Shaping a minibinder for a phage head-tail connector protein

A histidine flanked by glutamates marked the helical binding site on the target, a phage gp6-like head-tail connector protein from Ruminococcus. The structures were computed, and every effect was judged from a prediction, with no laboratory measurement.

Target sequence: MDILKDIVEHIRLDFDQTLLVDEEYTNAEERLHNFIENELPPEKSHEIDSLVNDVTNAMFHAAILYGIKYGARLTTELLE

Starting 85-residue minibinder: MSVVERLKEKALKVFREALKPPYSPSERREAFFTLIEIALEVIKKAGVDDSSSLDFAEELYNKRRNSIPLRRDFIELMRLILALA

Structure prediction before any mutation:
Amino acid sequence: MDILKDIVEHIRLDFDQTLLVDEEYTNAEERLHNFIENELPPEKSHEIDSLVNDVTNAMFHAAILYGIKYGARLTTELLE
Amino acid sequence: MSVVERLKEKALKVFREALKPPYSPSERREAFFTLIEIALEVIKKAGVDDSSSLDFAEELYNKRRNSIPLRRDFIELMRLILALA
């Protein structure tokens, strides 16, 4: 089942390039960053920053896998 | 694939790995400085005589010289690298 891992990794690299210049994402991330850096002590800042990474990475992985699975089902239904 | 494109792909992998658990402060700093080195090499190899790009990379380096980089620091550095390729 490593073929799915390879596909997700490729999609992730491409997605990172798109995400990093996306204005909706970068504006929201900027607001989050400003709160973390300006309102929290440094040790808590690192902890929260890492938790955001955990949630974001898990959500992205699940969303990619769901999209692949659903897309394959939809294509199969359309082709008969 | 060009040298600059290989450097870009290397940077994306370092970025992704730096933002995965476990999140040790020393490993995060090491990854950030690796990205700084990649950015400087991309500037040199791309043939960009652009002092603003060098100044920005130096500013990010100086900001985190004695502290632990956060996600946004990595994002800003990656945006620079991606824009130069």

Each variant carried one binder substitution and was compared with the parent, the best design up to that point.

The first substitution, L70->Q, replaced a loop leucine that lay against the target's H33, H46 and D49. The prediction was a worse binder. No reliable bound arrangement emerged, perhaps because a polar amide covered the histidine rings less well than leucine had.

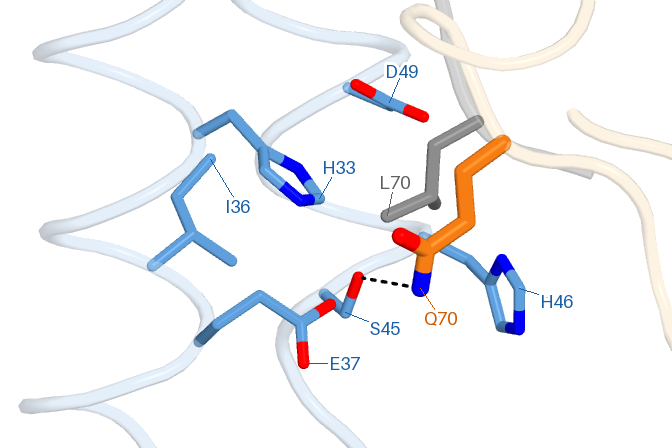
L70->Q near target H33, H46 and D49, with the old side chain gray, the new one orange and target residues blue. Throughout, dashed lines are the polar contacts of just the one model drawn; the discussion ignores those that don't recur across predictions.

In helix 4, R79->M exchanged an arginine that hydrogen-bonded to the backbone of target L20. This variant was predicted to bind worse and was dropped. Its placement was uncertain, but methionine's side chain could not have donated that hydrogen bond, a plausible cause.

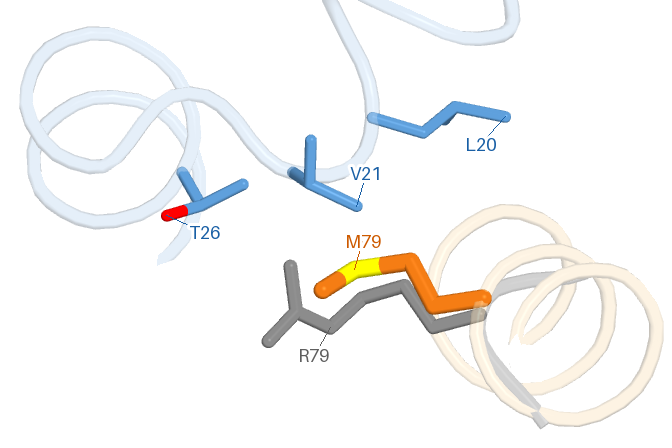
R79->M, overlaid on the parent's pose, near target L20, V21 and T26.

R72->S shortened a helix 4 residue that touched target E29, E30 and H33, formed a salt bridge with E29 and hydrogen-bonded to the T26 backbone. The variant performed on par with the parent in the model. Serine touched and hydrogen-bonded to H33, which may have offset the lost contacts.

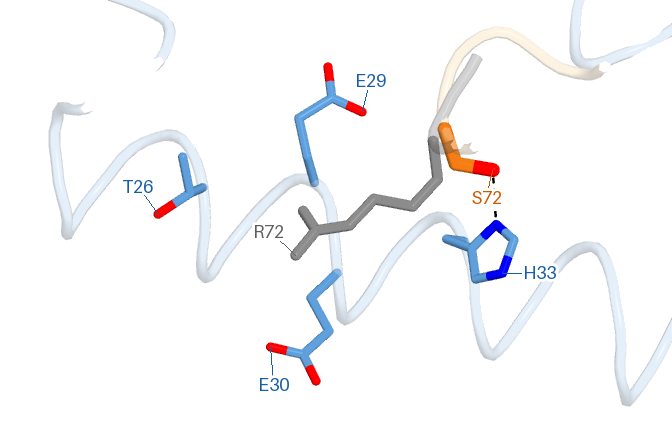
R72->S near target T26, E29, E30 and H33.

R79->Q returned to the arginine bonded to the backbone of target L20. Computationally, it appeared neutral. Glutamine preserved the hydrogen bond, suggesting that this position needed a donor more than a positive charge.

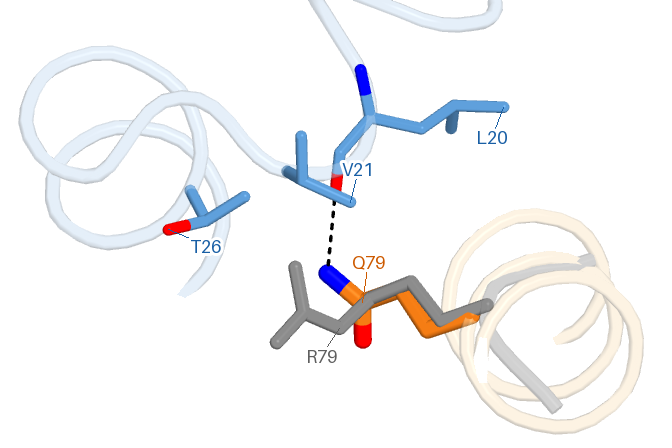
R79->Q near target L20, V21 and T26.

In helix 2, R28->T replaced the salt-bridge partner of target D49. The model suggested that recognition was unaffected. Threonine made no lasting target contact, so this ion pair seemed dispensable, perhaps because water competed well for both charges.

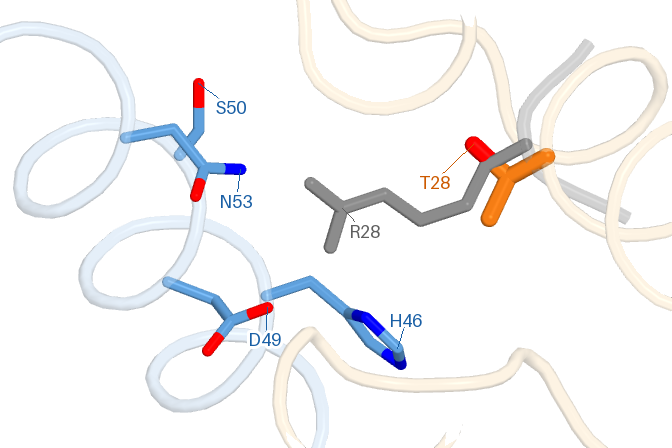
R28->T near target D49, S50 and N53.

L70->T put a short, branched residue in place of the leucine against target H33, H46 and D49. Predicted affinity turned out lower. The model could not place the binder with confidence. As with glutamine, a more polar side chain probably made a poorer cover for this patch.

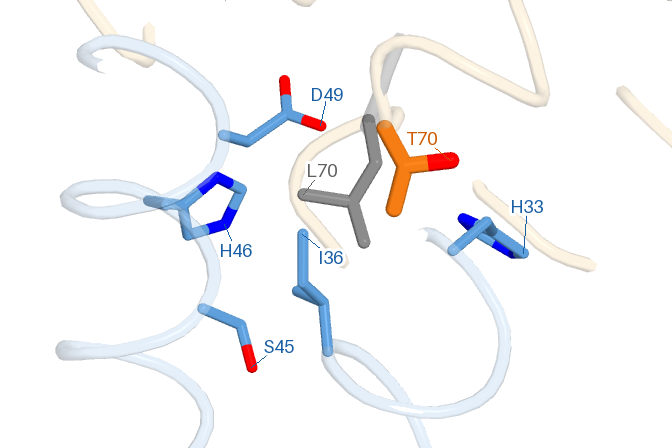
L70->T, overlaid on the parent's pose, near target H33, H46 and D49.

The neighboring loop substitution, P69->L, altered a proline with no persistent target contact. The computed result was a worse binder, without a dependable docked structure. Contacts did not explain this, although proline's restricted backbone may have held the loop in shape.

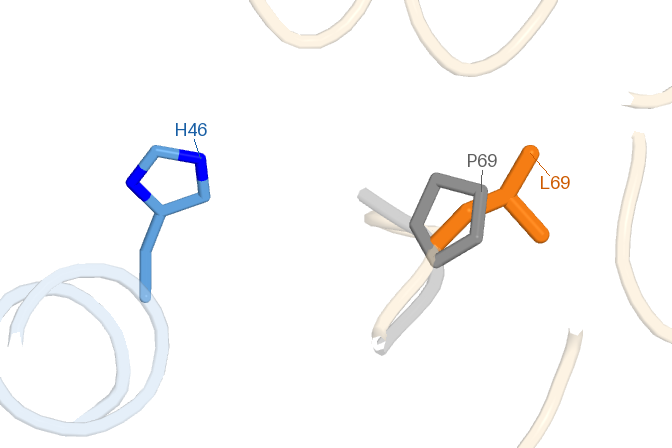
P69->L near target H46.

K13->D reversed the charge of a helix 1 lysine resting on target L13. The prediction showed neither gain nor loss. Aspartate only grazed L13, while the binder's L12 came into contact with it, possibly compensating.

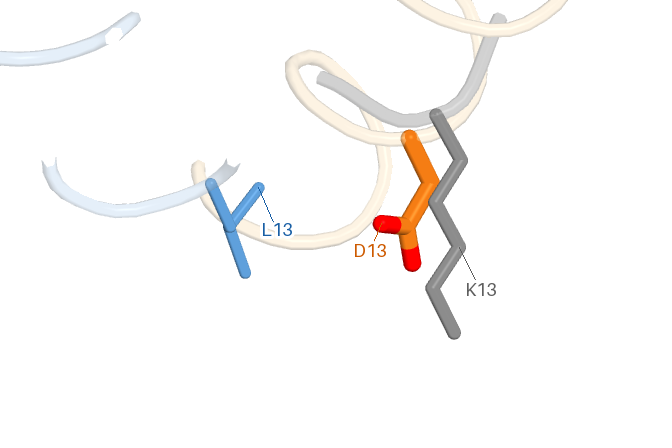
K13->D near target L13.

Also in helix 1, F15->S removed an aromatic ring that lay against target L20. Modelled performance matched the parent's. Serine had no stable contact with the target, implying that the ring was expendable, perhaps because helix 4 also covered L20.

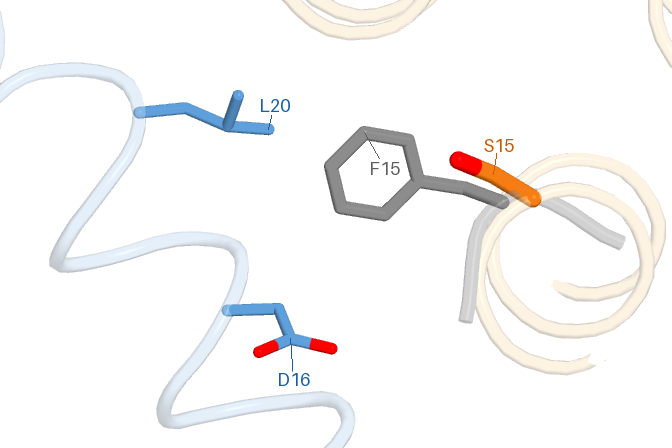
F15->S near target D16 and L20.

M78->A trimmed a helix 4 methionine that touched the same target leucine. It appeared to boost predicted binding, and this variant became the parent. Alanine still reached L20, and its small size may have let the helix settle more comfortably. Elsewhere, binder L19 gained a backbone hydrogen bond to target N53 and binder P21 met target N57, while binder Y23 lost its hydrogen bond to target D54. The same shifts had accompanied the neutral R72->S and R79->Q, so they could not alone explain the gain.

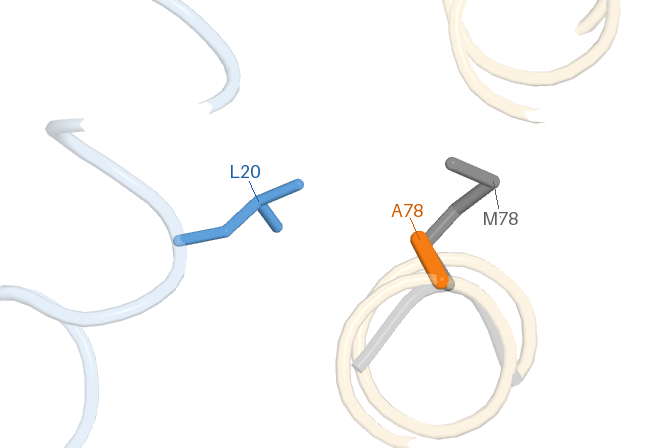
M78->A near target L20.

With A78 in place, R64->Q neutralized a helix 3 arginine that formed a salt bridge with target E37. The model suggested that this hindered recognition. No trustworthy complex was obtained, but the result was consistent with E37 favoring a charged partner over a neutral amide.

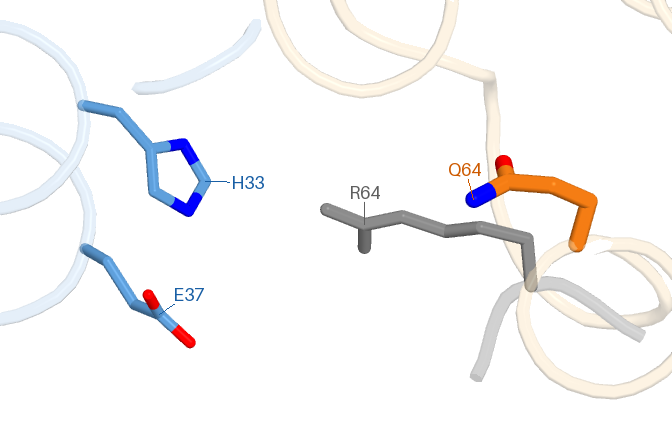
R64->Q near target H33 and E37.

R79->L replaced an arginine that now lay against target L20 and T26 while still hydrogen-bonding to the L20 backbone. Computed affinity turned out far lower, and the bound geometry was unresolved. Leucine, like methionine, lacked the side-chain donor that arginine and glutamine shared, strengthening the inference that this bond mattered.

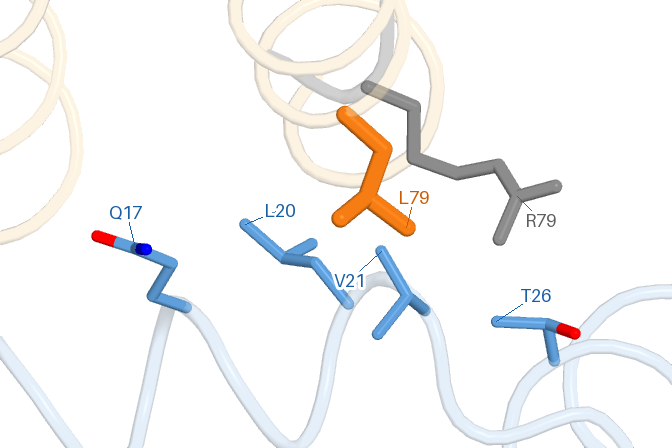
R79->L, overlaid on the parent's pose, near target L20, V21 and T26.

Near the end of helix 4, L82->V shortened a leucine touching target Q17 and L20. No change in binding was predicted. Valine kept Q17 but lost L20, so that second contact apparently contributed little.

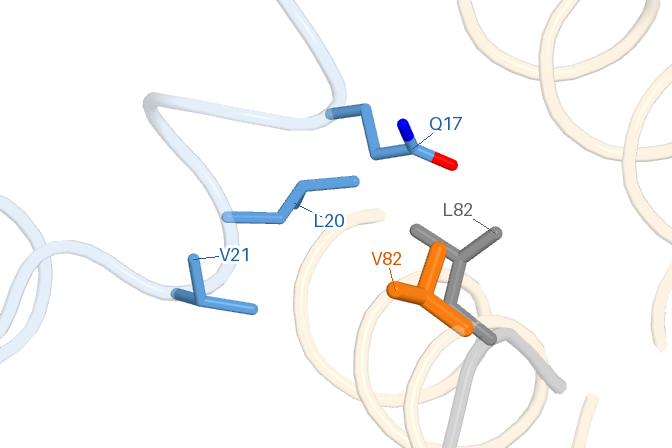
L82->V near target Q17, L20 and V21.

A78->V added two methyl groups to the alanine facing target L20. The variant was modelled as binding worse and was set aside. Valine still touched L20, but binder P21 lost target N57 and binder R71 lost its packing against target D49. Since both methionine and valine fared worse than alanine, extra bulk here probably disturbed the seating of the binder.

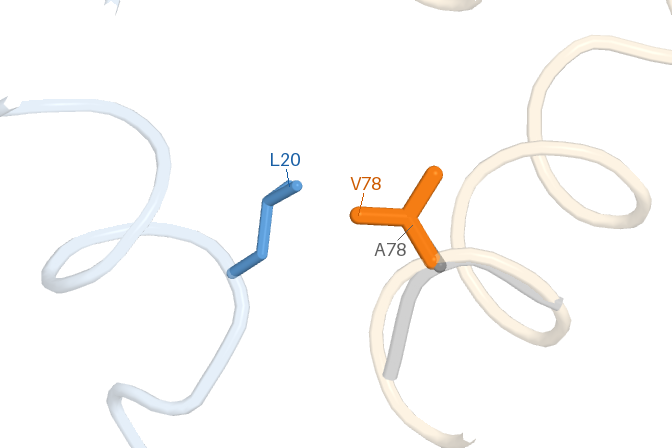
A78->V near target L20.

In helix 3, K63->S replaced a second salt-bridge partner of target E37. The variant performed far worse than the parent in the prediction, with no convincing binding mode. Together with R64->Q, this suggested that positive charge near E37 helped position the binder.

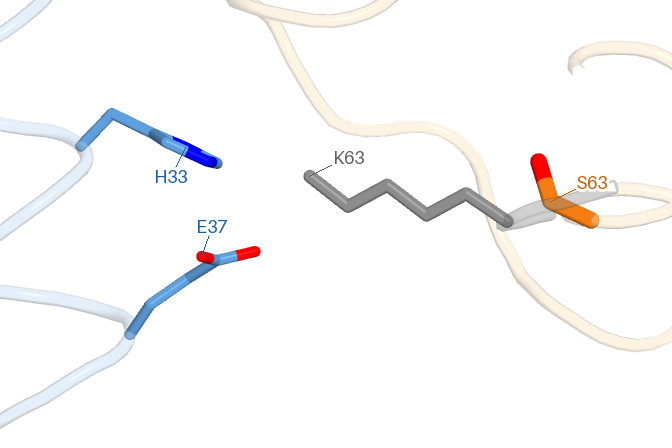
K63->S near target H33 and E37.

L70->F introduced an aromatic ring where the loop leucine met target H33, H46 and D49. It appeared to strengthen computed binding and was carried forward alongside A78. Phenylalanine kept all three contacts and added target E37 and S45. A broad nonpolar face probably covered this patch more fully than leucine, whereas polar glutamine and threonine had suited it less.

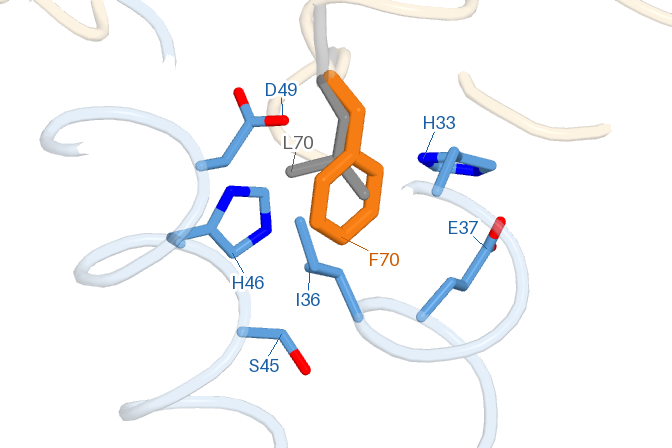
L70->F near target H33, E37, S45, H46 and D49.

R72->W exchanged an arginine that, in this parent, touched target E30 and H33 and hydrogen-bonded to the T26 backbone. The model suggested enhanced recognition, and the variant became the parent. Tryptophan lay across target T26, E29, E30 and H33, although binder R71 lost a hydrogen bond to target Y25. Serine had already indicated that charge was unnecessary here, and the indole likely gained by covering the histidine and the glutamates' methylene groups.

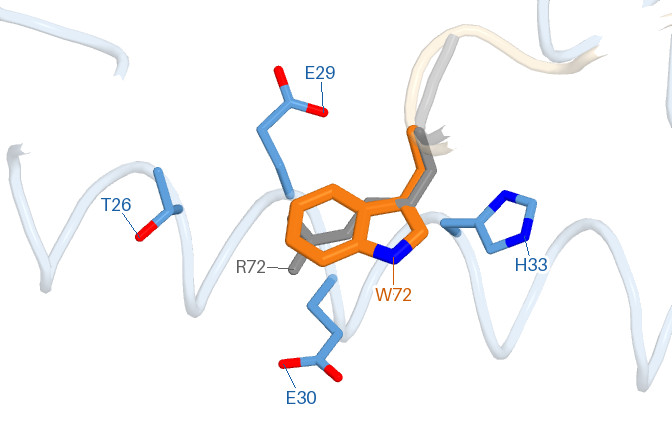
R72->W near target T26, E29, E30 and H33.

K13->R offered a different basic side chain in place of the lysine on target L13. Predicted affinity was essentially unchanged, and the parent was retained. Arginine kept the same contact. With aspartate also tolerated earlier, this position seemed indifferent to charge.

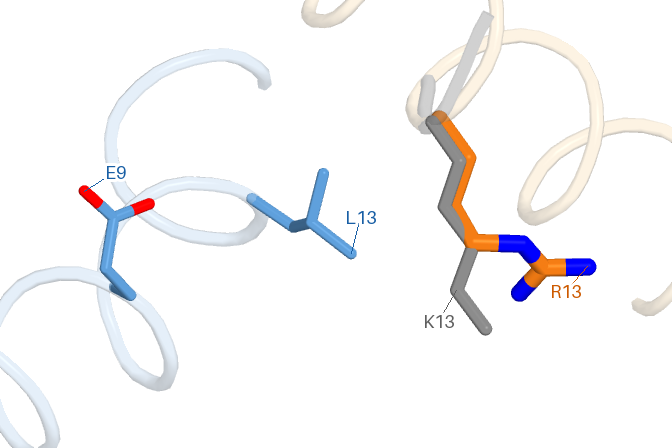
K13->R near target E9 and L13.

The best design combined M78->A, L70->F and R72->W. It was predicted to bind far better than the starting design, with a confidently modelled interface.

Final sequence: MSVVERLKEKALKVFREALKPPYSPSERREAFFTLIEIALEVIKKAGVDDSSSLDFAEELYNKRRNSIPFRWDFIELARLILALA

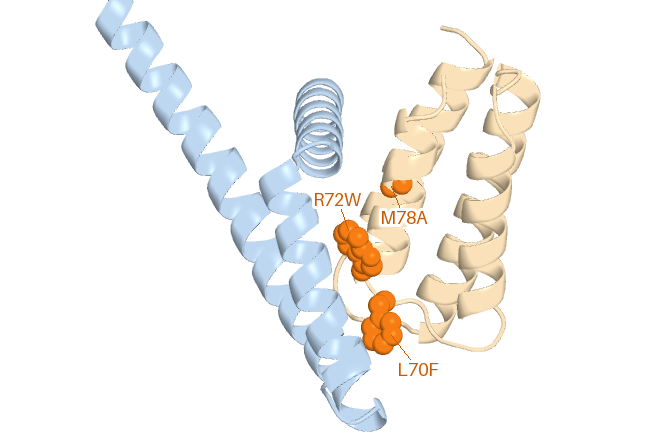
The final complex, with the target pale blue, the binder pale orange and side chains that differ from the start as orange spheres.

For this target, the predictions favored aromatic side chains on either side of its H33: phenylalanine at binder position 70, reaching toward target H46, and tryptophan at 72, extending to target T26. Beside target L20, they favored a small alanine at binder position 78 and a hydrogen-bond donor, arginine or glutamine, at 79. They also favored keeping binder P69 and the basic K63 and R64 near target E37, although only R64 held its salt bridge in the final model. Binder R71 contacted target E29, D49, V52 and N53 but was never varied, so its importance remained untested.

Binder positions 13, 15, 28 and 82 tolerated the substitutions tried. The choices to avoid, by these predictions, were polar residues at 70, leucine at 69, bulk at 78, nonpolar residues at 79 and loss of positive charge at 63 or 64.